# Substitutions in a minibinder against a STAS/SEC14 domain-containing protein

The target is a STAS/SEC14 domain-containing protein from Alteromonadales.

Target sequence: MFSIHGEWKIEVCGNVVVQWFSGTWNEEAIIAYVKEFRAKTSPLKGSPWAIVSSFEDWEFGVPAIDKHIEEHCQWFKNNGCSKDCHIYTESAAKEMQLERLIPHTDASYERQVFTNAEDASTWLASHGFLIDGLSINRIANQ

Starting binder sequence: MYEELKRLLRQYGLDPDNQDVLHFLNQAHRLYHDSLEHSGMTEEEIMAYIREQMAMFRDFFRANLPKLGGLKVR

A model of the two together, with the target as the first chain:
Amino acid sequence: MFSIHGEWKIEVCGNVVVQWFSGTWNEEAIIAYVKEFRAKTSPLKGSPWAIVSSFEDWEFGVPAIDKHIEEHCQWFKNNGCSKDCHIYTESAAKEMQLERLIPHTDASYERQVFTNAEDASTWLASHGFLIDGLSINRIANQ
Amino acid sequence: MYEELKRLLRQYGLDPDNQDVLHFLNQAHRLYHDSLEHSGMTEEEIMAYIREQMAMFRDFFRANLPKLGGLKVR
């Protein structure tokens, strides 16, 4: 058993979940994060909600976390998440990693990548999810 | 280990002078050390995983080269 290695922040802002991820993650980290995420998003069930996450500081995880990530993403897709924004500076490595783990866009769920919070905020607003870029940046620039 | 990973990337046809490849190299190097220290993986397991990641990155990079091209400073 290892100590949690990896960092995150989760804040629920109305019907938008704002997240920040940092470092290399071990299995203990992803397990603890999923528990916190699901507890915090429990009140949102019953209506569509959105996620916006900064991966700028994220550096992958050990192989054991891949299965947990895939299962968690399927969970939130099936539990009301209709829009999923990922924010990071262009990176082939991050795009490869995230694209293989995240569910494909379909009629009920859409993932989109942005390089800044303002564009993510604009896109979310066009789908009825109101959050300003300053609020995203405050949480995502930890 | 860094030089070993760099040599391995070159065997996959990935040039560390490219900024995206360099970024991958740095992340793989950190992943190697963090996995040894924080996950209970053996060095053999970590290296097998890193080789798998390199093969996927090579395939992804080649498939997306026009999308990734045009960047000269990183």

All structures and binding effects described here are computed, not measured.

## Step 1: L68Y

L68, on the binder's third helix, rests against target A92. Compared with the starting design, L68Y is predicted to bind far more strongly.

The tyrosine keeps A92, extends across target E90, S91 and E95, and hydrogen-bonds to E95. Next door, binder K67 gains a salt bridge to target E90. The likely advantage is that the ring covers more surface than leucine while offering a hydroxyl to a carboxylate. This variant becomes the current lead.

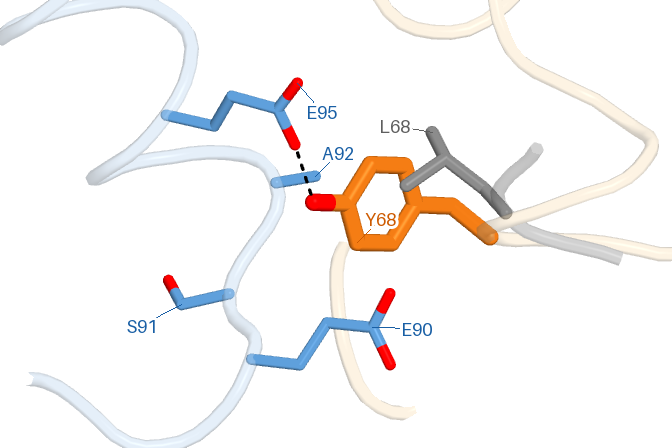
L68Y beside target E90, S91, A92 and E95, with the old side chain in gray, the new one in orange and target residues in blue. Only one of the repeated predictions is pictured each time, with dashes for its possible hydrogen bonds; the text counts only contacts that most of the models share.

## Step 2: S35A

S35, on binder helix 2, only grazes target V62. The computed call on S35A is better binding.

Alanine makes the same marginal contact, so the interface does not explain the gain. It favors a helix more than serine does, and may steady the stretch that presents binder D34 and H38 to the target. S35A is carried forward with L68Y.

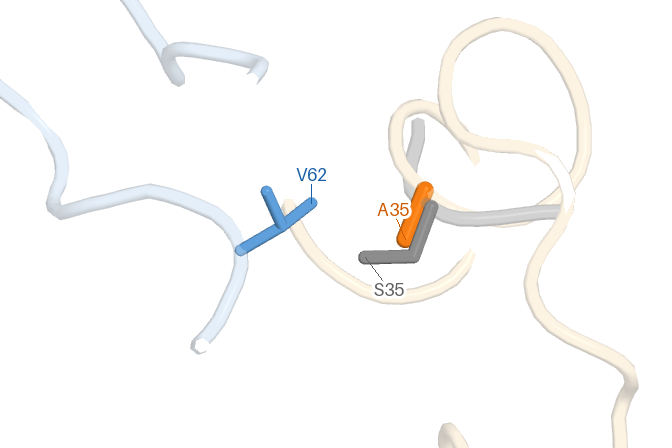
S35A shown with target V62.

## Step 3: Y12F

Y12 lies on binder helix 1 and makes no consistent contact with the target. With Y12F, predicted binding holds steady.

Phenylalanine does not engage the target either, and the missing hydroxyl seems to matter little at this site. The current lead keeps Y12.

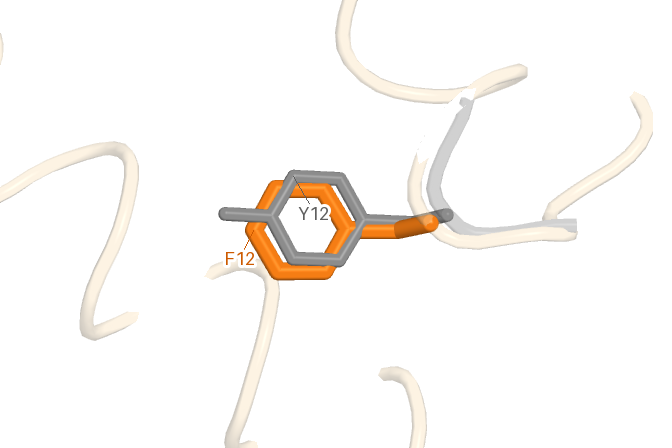
Y12F, with no target residue near enough to be drawn.

## Step 4: H38R

H38, at the end of binder helix 2, lies against target H5 and hydrogen-bonds to it, while its backbone bonds to target N26. Against the current lead, H38R is predicted to be far weaker.

Arginine preserves the backbone bond and still touches H5, but the hydrogen bond to H5 is gone. The compact imidazole probably places a bonding nitrogen where the long, charged arginine cannot. H38 stays.

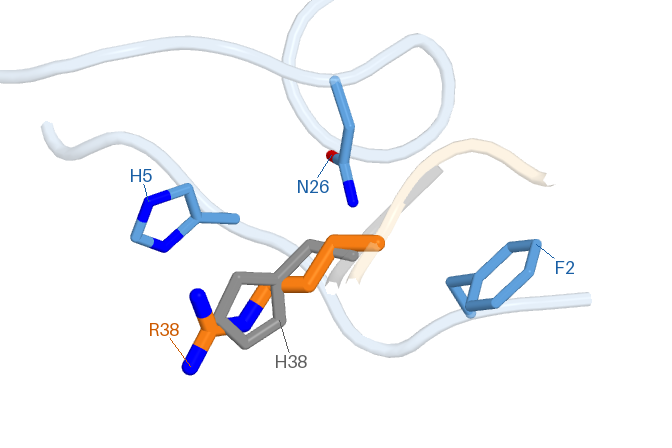
H38R among target F2, H5 and N26.

## Step 5: L71R

L71 sits in the binder's C-terminal loop, without a regular partner on the target. For L71R, the prediction is better binding.

Arginine engages target E90 twice, through a salt bridge to its side chain and a hydrogen bond to its backbone. Elsewhere, binder H23 meets target K94, binder Q27 takes over from Q53 in bonding to target Q97, and binder Y68 loses its packing against target E95. Tethering the loop to an acidic residue is the most plausible source of the gain. The current lead is now L68Y+S35A+L71R.

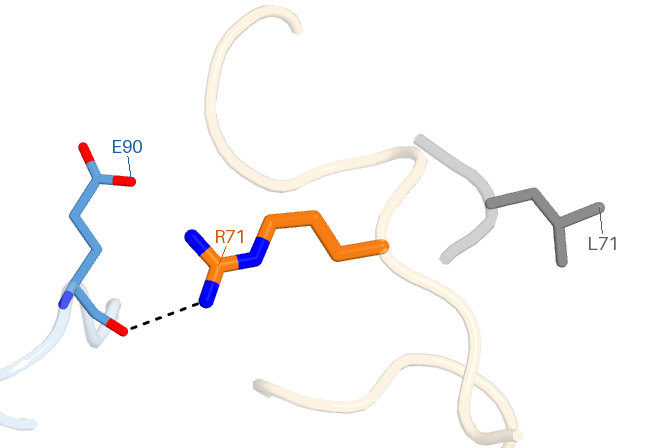
L71R and target E90, with the old binder superimposed on the new pose.

## Step 6: F60I

The binder's F60, on helix 3, covers A92, E95 and M96 of a target helix. With F60I, modelled binding weakens.

Isoleucine retains E95 and M96 but loses A92. Binder F24 and M56 now meet target M96 in place of binder F57. Binder H23 also leaves target K94, and binder K67 loses the salt bridge it makes with target E95 in the current lead. A smaller aliphatic side chain seems a poor replacement for the ring's broad face, and phenylalanine is retained.

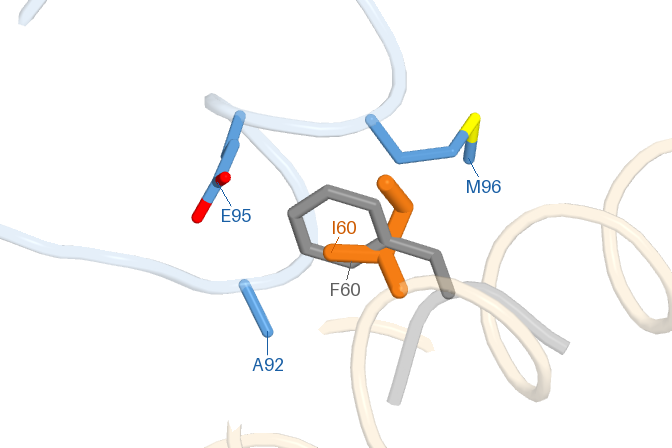
Binder F60I against target A92, E95 and M96.

## Step 7: R71D

Binder R71 holds target E90 by both side chain and backbone. Relative to the current lead, R71D is computed to bind more weakly.

Aspartate finds no lasting target contact. Binder Y68 regains its packing with target E95, while binder H23 and Q27 lose target K94 and Q97, respectively. A short, acidic side chain can neither pair with glutamate nor donate arginine's hydrogen bond, which probably accounts for the loss. R71 stays.

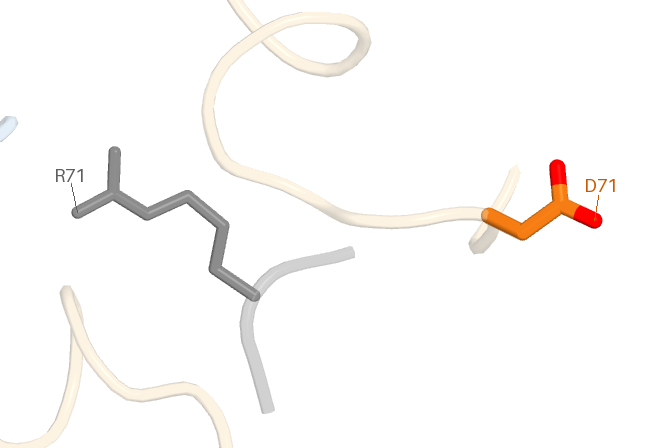
R71D, with the old binder overlaid on the new pose and no target residue close enough to draw.

## Step 8: F60L

Back on helix 3, the ring of binder F60 spans target A92, E95 and M96. The call on F60L is worse predicted binding.

Leucine still reaches all of these residues. Binder M56 replaces F57 against target M96, and binder Y49 gains a hydrogen bond to target R100. Since leucine keeps A92 and still falls short, losing that contact cannot be the general explanation here. Both aliphatic replacements remove the ring and separate F57 from M96, suggesting that the two binder phenylalanines fit this surface together. The current lead is unchanged.

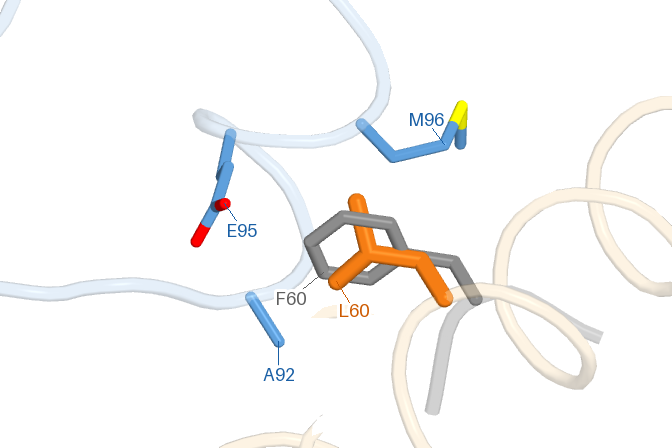
Binder F60L with target A92, E95 and M96.

## Step 9: Q27K

Q27, midway along binder helix 2, hydrogen-bonds to target E59 and Q97 and leans on the target's F60. With Q27K, binding is expected to stay about level.

Lysine bonds to Q97 and the backbone of E59, and lies along target E59, F60 and A93. However, binder D34 loses its hydrogen bond to target T24, and binder H23 and L31 lose target K94 and G61, respectively. The local gains may simply offset these losses. Q27K is not carried forward.

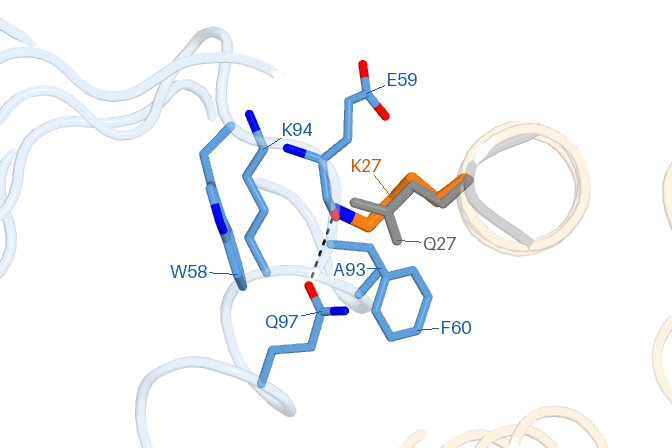
Q27K surrounded by target W58, E59, F60, A93, K94 and Q97.

## Step 10: H23M

H23, on binder helix 2, hydrogen-bonds to target S91 and touches target K94. H23M and the current lead come out equivalent in predicted binding.

Methionine merely brushes S91, and the hydrogen bond to target Q97 passes from binder Q27 back to Q53. The histidine's contacts apparently contribute little overall, perhaps because water can satisfy S91 about as well. H23 remains.

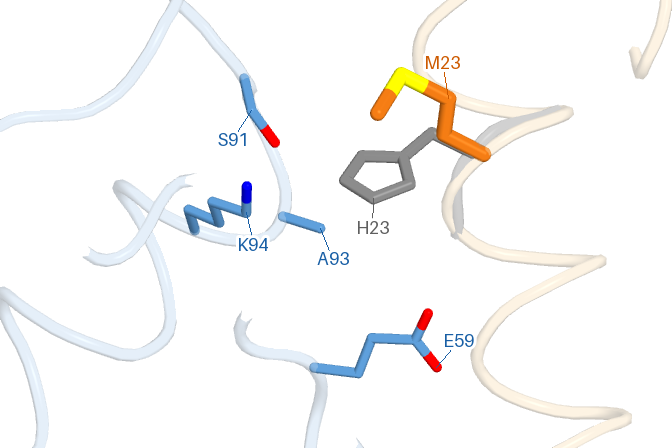
H23M near target E59, S91, A93 and K94.

## Step 11: D20E

D20, early in binder helix 2, sits against target A92 and hydrogen-bonds to its backbone. For D20E, the computed call is no real difference.

Glutamate makes the same contacts, so the site seems able to accommodate an extra methylene behind the carboxylate. Binder H23 loses target S91 and K94, and binder Q27 loses target Q97, without an evident penalty. The current lead keeps D20.

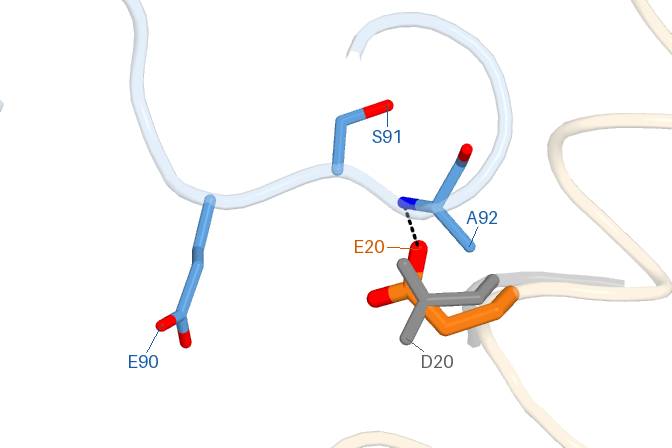
D20E alongside target E90, S91 and A92.

## Step 12: Q27F

Binder Q27 links target E59 and Q97 through hydrogen bonds while touching target F60. With Q27F, predicted binding weakens sharply.

The variant cannot be placed reliably on the target, so its contacts are unknown and any explanation is tentative. Lysine is tolerated here, which argues against length alone being the problem. A rigid, wide ring may crowd the site and cover polar groups without bonding to them. Q27 stays.

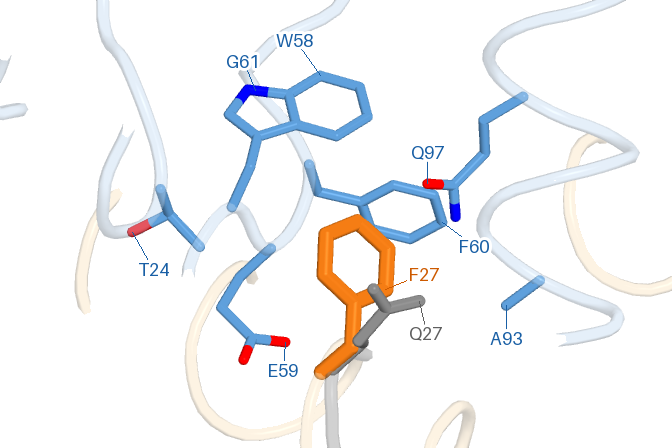
Q27F laid onto the earlier design's pose, among target T24, W58, E59, F60, G61, A93 and Q97.

## Step 13: F57Y

F57, on binder helix 3, sits against target A92, A93 and M96. Set against the current lead, F57Y is predicted to be weaker.

Tyrosine touches the same residues, so the contacts offer no direct explanation. One possibility is that its hydroxyl gives up water beside these nonpolar side chains and finds no partner in return. F57 is retained.

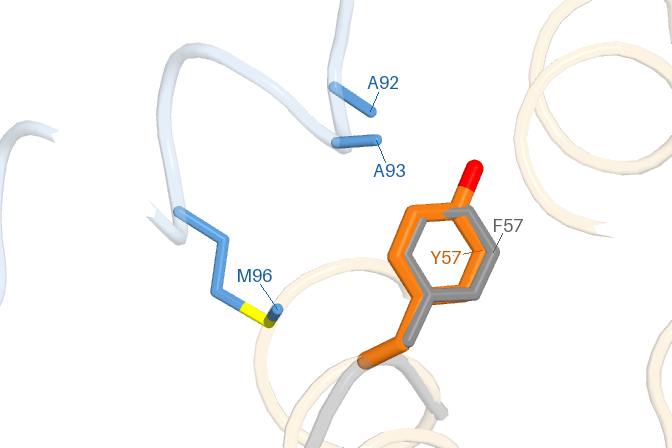
F57Y facing target A92, A93 and M96.

## Step 14: Q53F

In the current lead, Q53 on binder helix 3 touches the target's F60. The call on Q53F is essentially no change in modelled binding.

The new ring contacts target F60 and Q97. Meanwhile, binder Q27 loses its bond to Q97, and binder H23 parts from target S91 and K94. There appears to be room for an aromatic side chain, but no net benefit from it. Q53F is set aside.

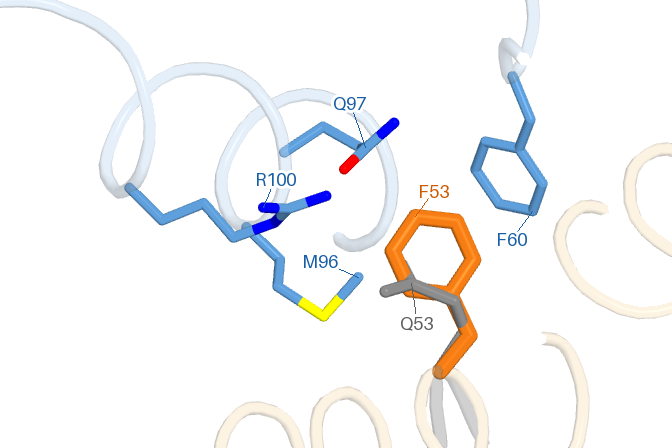
Q53F with target F60, M96, Q97 and R100.

## Step 15: R71Y

R71 ties the binder's terminal loop to target E90 with a salt bridge and a hydrogen bond. With R71Y, computed binding weakens.

Tyrosine makes no persistent target contact. Binder Y68 recovers its packing against target E95, and binder H23 loses target K94. Leucine, aspartate and tyrosine all fail to engage E90, which points to arginine's combination of reach and positive charge as the useful feature. R71 stays.

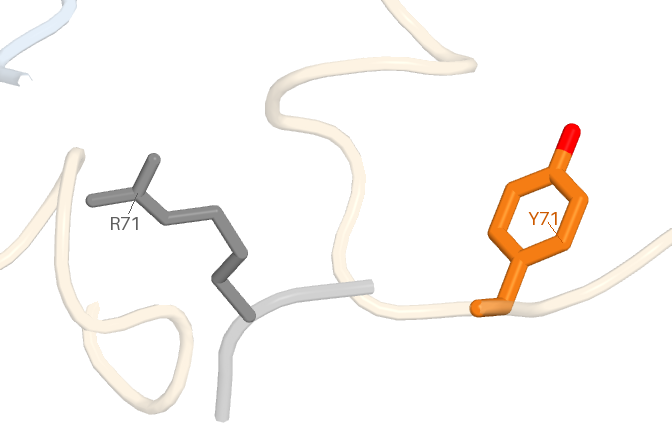
R71Y, with the old binder superimposed on the new pose and no target residue within drawing range.

## Step 16: Q27S

The amide of binder Q27 bonds to target E59 and Q97, with target F60 alongside. Compared with the current lead, Q27S is predicted to bind about equally well.

Serine keeps the hydrogen bond to E59 and the contact with target F60, while binder Q53 picks up the bond to Q97. Glutamine, lysine and serine differ considerably in length, but each bonds to E59, which may be why they are tolerated and phenylalanine is not. Q27S is not carried forward.

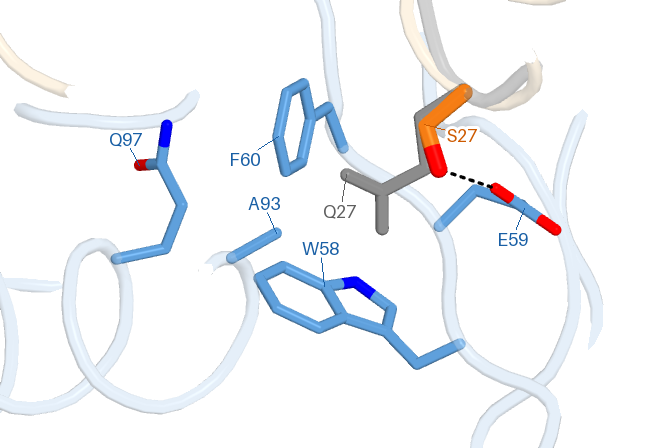
Q27S among target W58, E59, F60, A93 and Q97.

## The final design

The best design in the series is L68Y+S35A+L71R. It is predicted to bind far better than the starting design, and its interface is modelled with confidence.

Final binder sequence: MYEELKRLLRQYGLDPDNQDVLHFLNQAHRLYHDALEHSGMTEEEIMAYIREQMAMFRDFFRANLPKYGGRKVR

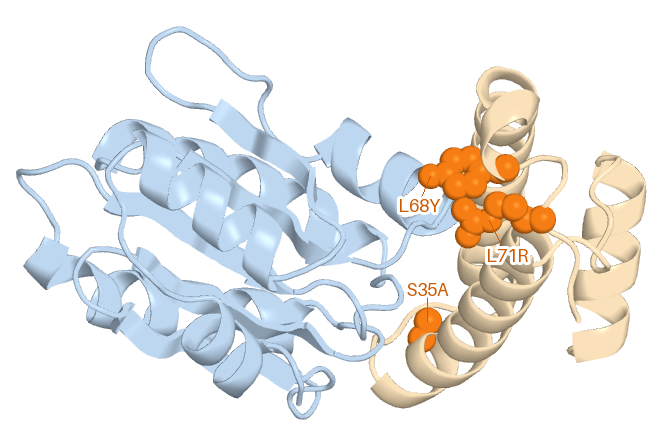
The final complex, with the target in pale blue, the binder in pale orange and the substituted side chains A35, Y68 and R71 as orange spheres.

## What this target wants from a binder

Along the target's E90 to M96 stretch, the predictions favor aromatic packing with polar partners for the glutamates. Binder positions 57 and 60 do best with phenylalanine over target A92 and M96. Position 68 prefers tyrosine, which bonds to target E95, and position 71 prefers arginine, which pairs with target E90.

On binder helix 2, the predictions favor histidine at 38 to bond with target H5, alanine over serine at 35, and a hydrogen-bond donor at 27 facing target E59. The modelled interface also includes binder R30 paired with target E59, binder D34 bonded to target H5 and T24, and binder L31, M41 and Y49 around target V62 and P63, although no substitution tests these.

Binder positions 12, 20, 23 and 53 each tolerate the one alternative tried. The changes to avoid, on these predictions, are phenylalanine at 27 and arginine at 38 above all, followed by tyrosine at 57, leucine or isoleucine at 60, and replacements at 71 that give up the salt bridge.